The target is an E2 ubiquitin-conjugating enzyme from Basidiomycota.

Target sequence: MSKPSTPNASNTLLLRRQLTELTKRPVEGFSAGLVDDDNLYEWEILIIGPPDTLYEGGFYKARLSFPPEFPLLPPKMRFITQMWHPNIYPDGVVCVSILHAPGNDQYGYEEAGERWMPVHTVESILISVISLLSSDTPNLDSPANVDAAKEVRNDIEAYRKKVRRLARKSAEDAFD

Starting minibinder sequence: SSEELFTKAFASYLRYMNRLKKLKDPEERRRALEEARDRVERILEESAGDTSRRARYYRSILRRMLAKIERLLAR

Predicted structure:
């Protein structure tokens, strides 16, 4: 196993192949591209809010940043668009188990299949994020955004109203 | 489906706008804007038969994109 300190040719080819496959067979509801055509390690993602969810009508930009150790380590996904969700940090970083590096789970609560594994693809990441946004029951146990989690528990209608307002704002902001 | 058409239009627009930030040659910039305009106009035409509320909403966004493209072409 190569030392995970610099990109190598096989990692670059893997990213190119996944970008090519997503371009040929897009996952419904989002588009992937490079921020800079010369850098395969930074991707820009557009996510169209899934129908029949609080996010319907929204247009969400996100960044996938790949470490040199990819695919041994997961990318980081960060929404550029302002989000309000218990499992998305206020700065936009997405908190889902598929994006958690294999490592020091002090208590071993996460099973191996729930964390990052090198067989995961960009497609699987995007499907997981769509699933997160489509769920009526976000994970409240270890929230990335404590204030959003409190709002879900204590005033679900205020939570829904804010998410819908941000969806409209995302549409206003995405194409200016 | 209409959803696929709209997704393609929005993604293409963002890709062209990002390219515009890097293009310095005025003729390349104008050609990219014309390509973006043509694609948005085609999607507006192809989706016209879908009269659903969601399709009308997405077309309203496409028209805002088109207006911005036209303003940039006029410069």
């Amino acid at each position: 196993m190569s030392k995970p300190s610099t990109p190598n040719a096989s990692n670059t080819l893997l990213l190119r192949r996944q970008l090519t496959e997503l371009t040929k067979r897009p996952v419904e509801g989002f588009s992937a591209g490079l921020v800079d055509d010369d850098n395969l390690y930074e991707w820009e993602i557009l996510i169209i809010g899934p129908p029949d969810t609080l996010y319907e009508g929204g247009f969400y930009k996100a960044r996938l940043s790949f470490p040199p150790e990819f695919p041994l380590l997961p990318p980081k996904m960060r929404f550029i668009t302002q989000m309000w969700h218990p499992n998305i940090y206020p700065d936009g970083v997405v908190c889902v188990s598929i994006l958690h590096a294999p490592g020091n789970d002090q208590y071993g609560y996460e099973e191996a299949g729930e964390r990052w594994m090198p067989v995961h693809t960009v497609e699987s990441i995007l499907i997981s994020v769509i699933s997160l946004l489509s769920s009526d029951t976000p994970n409240l146990d270890s929230p990335a955004n404590v204030d959003a989690a409190k709002e879900v528990r204590n005033d679900i209608e205020a939570y829904r109203k804010k998410v819908r307002r941000l969806a409209r704002k995302s549409a206003e902001d995405a194409f200016d | 489906s209409s959803e696929e058409l709209f997704t393609k239009a929005f993604a293409s627009y963002l890709r062209y706008m990002n390219r515009l930030k890097k293009l310095k040659d005025p003729e390349e910039r104008r050609r990219a804007l014309e390509e973006a305009r043509d694609r948005v106009e085609r999607i507006l035409e192809e989706s016209a038969g879908d009269t659903s509320r969601r399709a009308r909403y997405y077309r309203s966004i496409l028209r805002r994109m088109l207006a911005k493209i036209e303003r940039l072409l006029a410069r």

All structures and binding effects described here are model predictions, and experiments might show something different.

## Design 1: F10Y/R54G

With F10Y/R54G, the modelled interaction gets weaker, and the binder cannot be placed reliably on the target. In the starting design, F10 on binder helix 1 rests against target I48 and F59, while R54 on helix 3 touches target P51 and forms a salt bridge with E56. Tyrosine brings a hydroxyl to a hydrophobic contact, and glycine removes the charge and tends to destabilize helices. Either could be responsible. The starting design remains the reference.

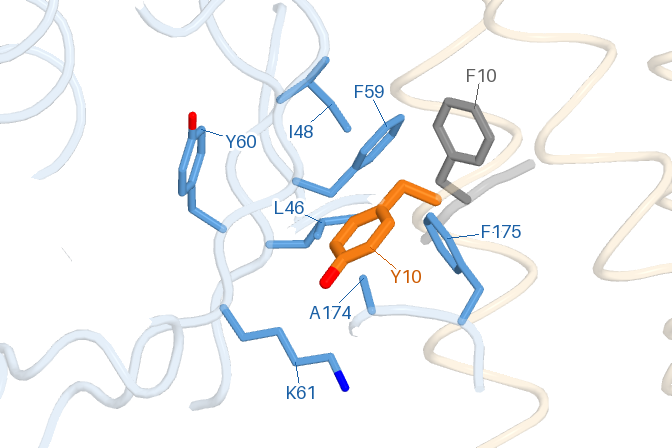
F10Y laid onto the earlier pose near target I48 and F59, with the old side chain in gray, the new one in orange and target residues in blue. Dashes in these pictures mark polar contacts in a single prediction; some don't hold up in repeat predictions, and the text doesn't count them.

## Design 2: K22Q/Y58M

The K22Q/Y58M design is expected to be a weaker binder. K22 on binder helix 1 pairs with target D36, a salt bridge that neutral glutamine cannot form. Y58 on helix 3 only grazes target I48 and G57. The model finds no dependable arrangement for the complex, so the cost of losing the charge cannot be separated from that of losing the ring.

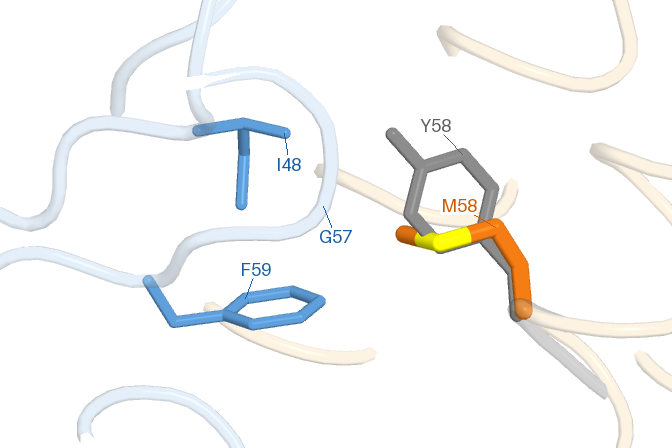
Y58M laid onto the earlier pose, with target I48, G57 and F59.

## Design 3: A11L/Y58N

A11L/Y58N weakens the modelled interaction. Binder A11, on helix 1, makes only slight contact with target S31, and leucine needs considerably more room. Asparagine at binder position 58 puts a small polar group where a ring lay near target I48. Both are plausible liabilities, but the binding geometry is too uncertain to test either explanation.

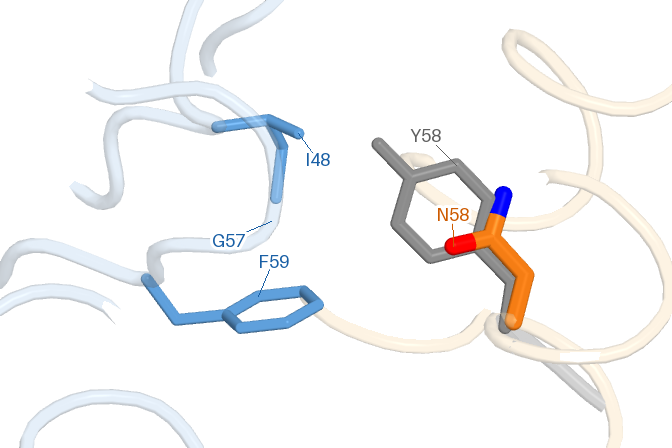
Y58N laid onto the earlier pose, with target I48, G57 and F59.

## Design 4: E4R/N18R

Combining E4R and N18R, both on binder helix 1, gives a stronger modelled interaction. E4 has no persistent target contact, whereas R4 lightly touches target E28. R18 gives up the hydrogen bond from N18 to target E44 and brushes L34 and E44 instead. Binder T7 also comes to rest on target I48. These light contacts explain little, although added positive charge may suit the nearby glutamates. Both replacements are carried forward in the new reference.

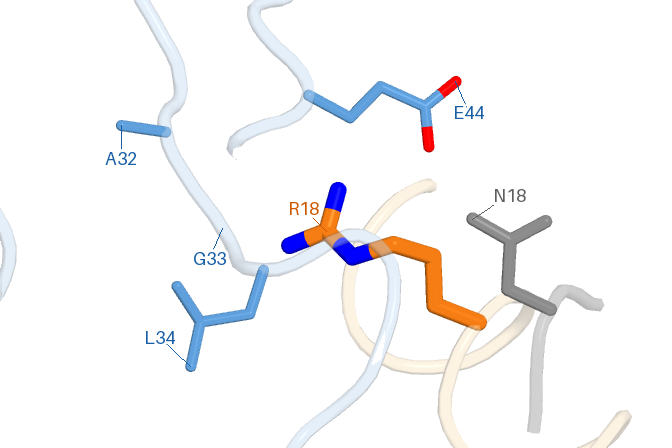
N18R beside target A32, G33, L34 and E44.

## Design 5: F10M/R15L

For F10M/R15L, the expectation is a weaker binder, and its position on the target is unresolved. Binder R15, on helix 1, has no lasting target contact to lose, whereas F10 lies against target I48 and F59. Methionine is hydrophobic but lacks a flat, rigid ring, which may matter on this patch. An indirect effect of R15L remains possible.

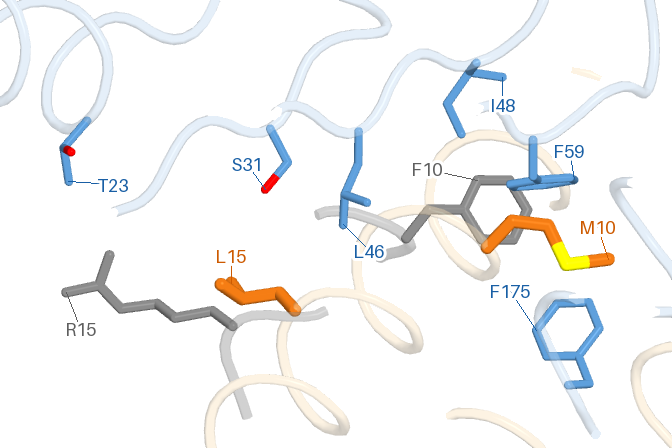
F10M/R15L, with target residues including S31, L46, I48 and F59.

## Design 6: E3T/L14H

The modelled interaction becomes much stronger with E3T/L14H, both on binder helix 1. E3 sits close to the like charge of target E28, and T3 instead lies against that residue without the repulsion. L14 rests on target L46. H14 keeps that contact, extends to S31, A32 and E44, and hydrogen-bonds to S31 and E44. Histidine seems well matched to this part of the sheet, offering a flat face to the leucine and polar nitrogens to its neighbours.

The binder also shifts. Its T7 moves from target I48 to P26 and its F10 gains G29 and F30, while its I61 leaves target F175 and its K68 loses a hydrogen bond to the D176 backbone. The gain cannot be divided between the replacements, and both are kept in the new reference.

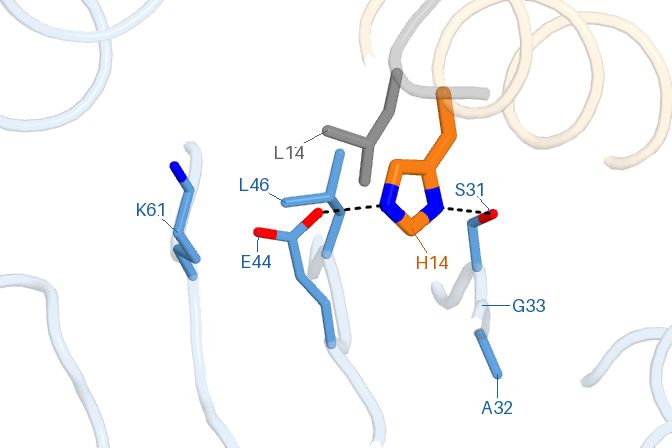
L14H among target S31, A32, G33, E44, L46 and K61.

## Design 7: Y16S/R53Y

Y16S/R53Y leaves the modelled interaction essentially unchanged. On binder helix 3, R53 forms a salt bridge with target D52, whereas Y53 lies against D52 and E56 and hydrogen-bonds to E56. One interaction with this acidic loop appears to substitute for another. Binder position 16, on helix 1, has no regular target contact with either side chain. The reference is retained.

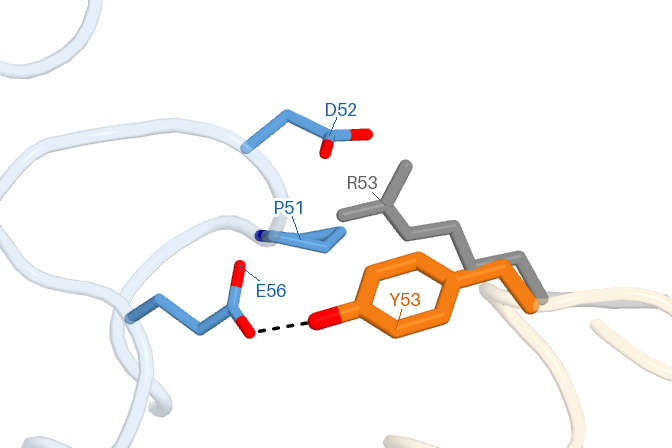
R53Y beside target P51, D52 and E56.

## Design 8: A32V/R53Y

A much weaker binder is expected from A32V/R53Y. Here binder Y53 gives up the salt bridge to target D52 and finds no stable contact in return. Binder position 32, on helix 2, stays off the interface as either alanine or valine. Since R53Y is tolerated in design 7, suspicion falls on the branched valine, which may disturb the binder's own helices, although the contacts do not show this.

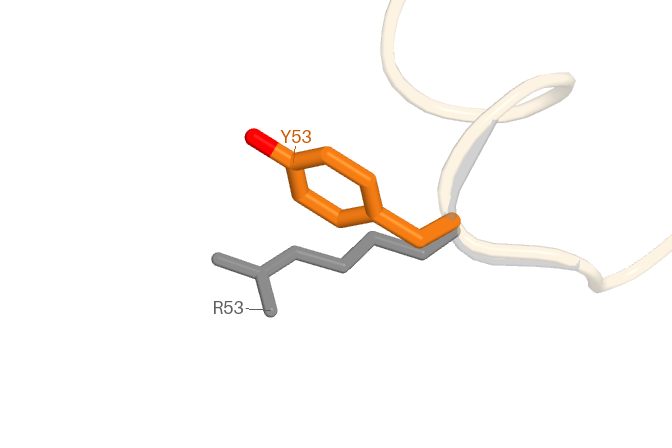
R53Y with the old binder laid onto the new pose, where no target residue is close enough to be drawn.

## Design 9: R53Y/A55S

With R53Y/A55S, both on binder helix 3, predicted binding stays about the same. Y53 again trades the salt bridge with target D52 for contact and a hydrogen bond with E56. Neither alanine nor serine at binder position 55 engages the target, and binder R18 loses its contact with target G33. The D52 salt bridge therefore looks replaceable, but the exchange offers no advantage and is not adopted.

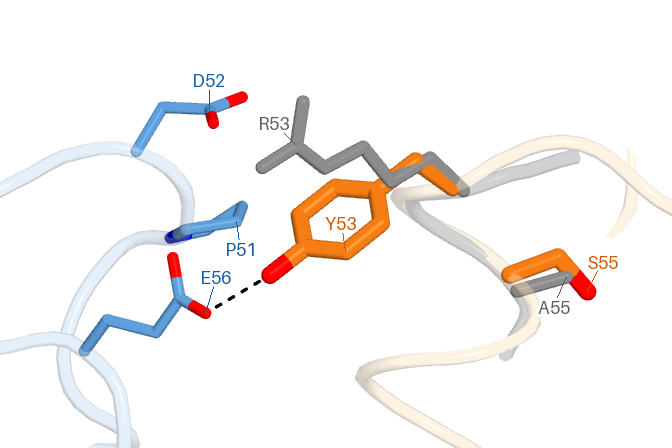
R53Y/A55S, with target P51, D52 and E56.

## Design 10: A11L/R53F

A11L/R53F makes the modelled interaction far weaker. Where binder A11 just reaches target S31, L11 presses against G29, F30, S31 and I48. Binder F53 loses the salt bridge to target D52 and gains nothing. The binder moves, breaking the contacts of its T3, T7 and F10 with target E28, P26 and G29, respectively. New salt bridges from binder R54 to target D52 and E56 do not compensate. Leucine may be wedging helix 1 out of position.

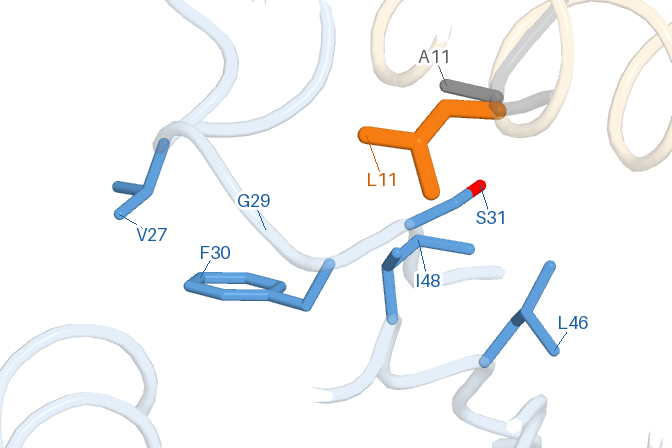
A11L with the old binder laid onto the new pose, near target G29, F30, S31 and I48.

## Design 11: T7S/A11R

The T7S/A11R design is expected to bind much more weakly. Binder S7 exchanges the contact of threonine with target P26 for a hydrogen bond to the G29 backbone, and R11 spreads across target P26, F30 and S31. In the shifted complex, binder F10 leaves target G29 and F30, and binder T3 leaves E28. A large residue at position 11 again accompanies displacement, though the loss of threonine's methyl group may contribute.

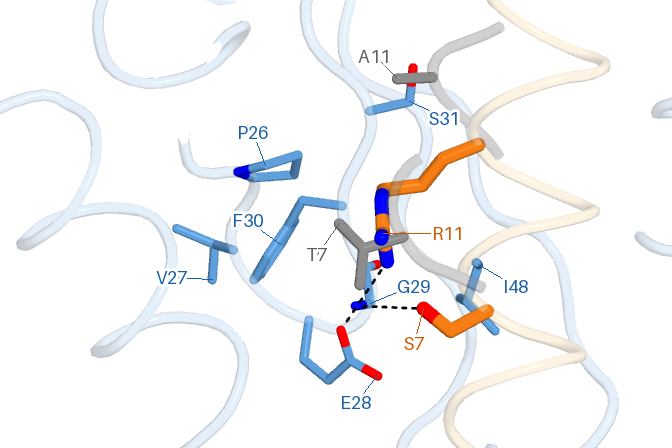
T7S/A11R beside target P26 through S31 and I48.

## Design 12: K22R/Y57W

After K22R/Y57W, the modelled interaction is far weaker. Binder R22 preserves the salt bridge that K22 now makes with target D37 and adds a hydrogen bond to the V35 backbone. The clearer loss is on helix 3, where Y57 lies against target I48, P51, E56 and G57 and hydrogen-bonds to the backbone of G49 and G57. W57 retains only contact with G57, and the binder shifts. Tryptophan, bulkier and without a hydroxyl, probably fits this loop poorly.

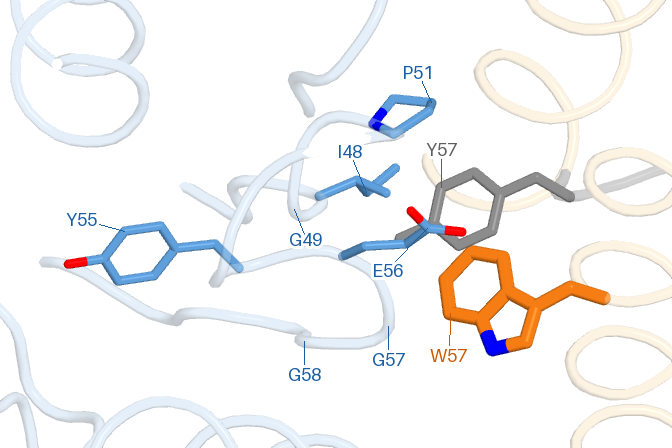
Y57W among target residues including I48, G49, P51, E56 and G57.

## Design 13: S1G/H14W

S1G/H14W is expected to be a much weaker binder. The binder's first residue makes no sustained target contact in either form, which points toward position 14. W14 still touches target S31 and L46, but loses the hydrogen bonds to S31 and E44 and the contact with A32. Binder T7 slips back to target I48, and binder F10 leaves G29 and F30. An aromatic ring alone apparently cannot reproduce the size and polarity of histidine.

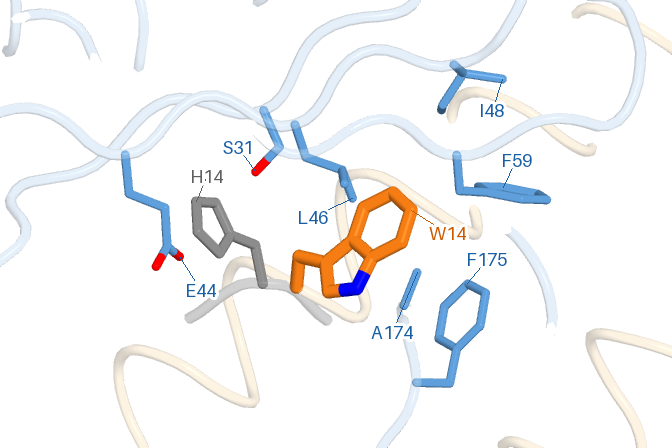
H14W, with target residues including S31, E44 and L46.

## Design 14: F10Y/Y57I

The modelled interaction weakens sharply with F10Y/Y57I. Binder F10 covers target G29, F30, S31, L46, I47, I48 and F59. Y10 keeps L46, I48 and F59 but turns toward A174 and Y60, hydrogen-bonding to the Y60 backbone. Binder I57 lacks the hydrogen bonds of tyrosine and only skims target G57. As the binder moves, its H14 also loses target S31. Both sites are disturbed, so neither replacement can be singled out.

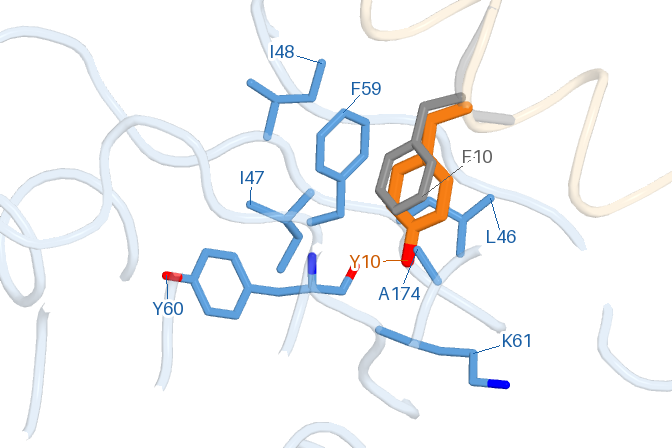
F10Y with the old binder laid onto the new pose, near target L46, I48, F59, Y60 and A174.

## Design 15: H14R/I61H

H14R/I61H yields a much weaker modelled interaction, with no trustworthy placement of the binder. Arginine could in principle pair with target E44, but it is long and flexible where binder H14 fits compactly between S31, E44 and L46. On binder helix 3, I61H puts a polar ring where isoleucine meets hydrophobic target I48 and F59. Either mismatch could account for the result.

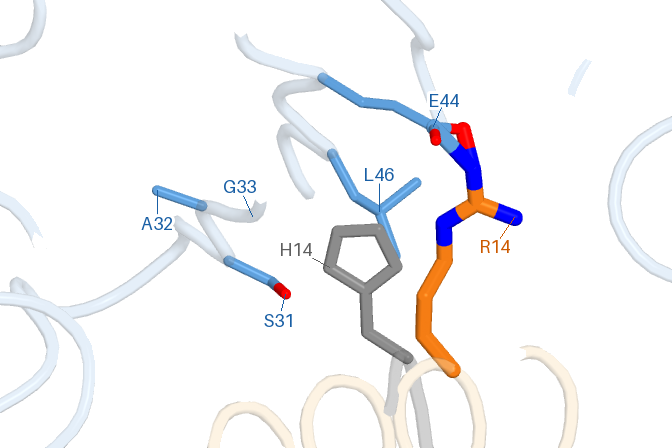
H14R beside target S31, A32, G33, E44 and L46.

## Design 16: F10T/R54F

With F10T/R54F, the design is expected to be a far weaker binder, and the model does not settle on a complex. Threonine is probably too small and polar to cover the target surface under binder F10, from G29 to L46, I48 and F59. Phenylalanine at binder position 54 also cannot make the salt bridge that R54 forms with target E28 in the reference.

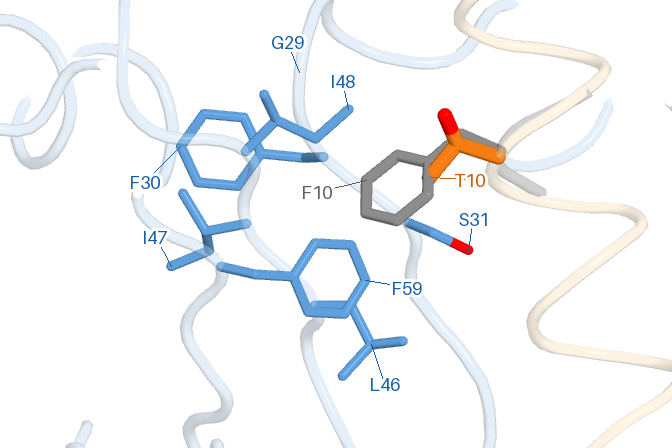
F10T laid onto the earlier pose, with target G29, F30, S31, L46, I47, I48 and F59.

## Design 17: R4E/H14R

Under R4E/H14R the modelled interaction gets much weaker, and the binding geometry is again uncertain. Binder R4 has no consistent target contact in the reference, although glutamate restores negative charge in the neighbourhood of target E28. H14R is shared with design 15, which suggests, without isolating the effect, that arginine cannot stand in for histidine at target S31 and E44.

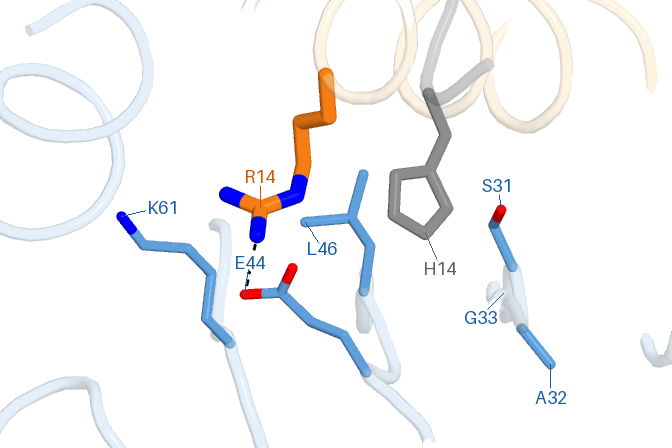
H14R, with target residues including S31, E44, L46 and K61.

## Design 18: A11Q/M65Y

A11Q/M65Y is expected to be a much weaker binder. Binder Q11 hydrogen-bonds to the backbone of target V27, G29 and F30, yet the binder shifts and its T3, T7 and F10 lose their hold on target E28, P26 and G29. On helix 3, M65 touches both target F59 and F175, while Y65 keeps only F175. As with leucine and arginine at position 11, new local contacts seem to come at the expense of the overall fit.

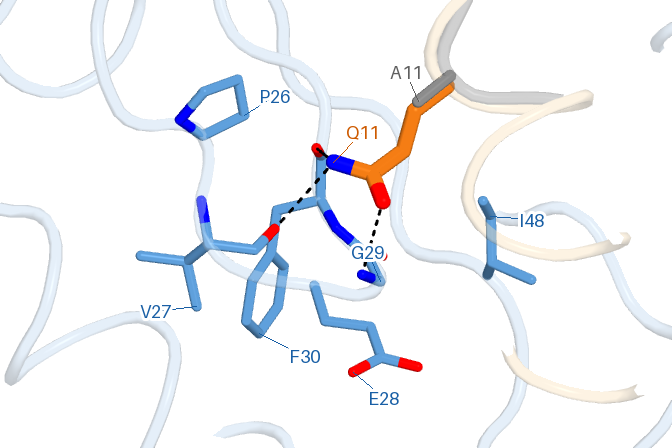
A11Q with the old binder laid onto the new pose, near target P26 through F30 and I48.

## What the target favors

The best design overall is design 6, which carries E3T/E4R/L14H/N18R. Its interface is predicted with confidence, and it is expected to be a much stronger binder than the starting design.

Final sequence: SSTRLFTKAFASYHRYMRRLKKLKDPEERRRALEEARDRVERILEESAGDTSRRARYYRSILRRMLAKIERLLAR

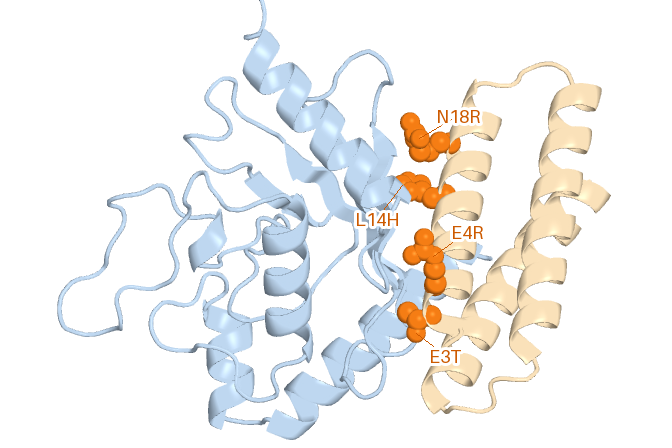
The final complex, with the target in pale blue, the binder in pale orange and side chains that differ from the start as orange spheres.

The predictions favor a hydrophobic centre over target L46, I48 and F59, supplied by binder F10 and I61, with M65 and Y13 covering target F175. Beside it, they favor compact, hydrogen-bonding residues: binder H14 at target S31 and E44, and binder Y57 at the backbone of target G49 and G57. Small residues at binder positions 3, 7 and 11 appear to let helix 1 lie close to the target loop from P26 to G29.

Around this centre, the modelled interface pairs positive binder residues with target acids: R18 and K22 with D37, R54 with E28, R53 with D52, and R64 and R71 with D176. Position 53 can also accept tyrosine where it reaches target E56.

The predictions argue against negative charge near target E28, larger side chains at binder position 11, and replacing binder F10, H14 or Y57 in the ways tried. Because the replacements come in pairs, these preferences are inferences. Their common thread is that an added hydrogen bond or salt bridge does not improve predicted binding when it comes with the loss of helix 1's close fit against the target.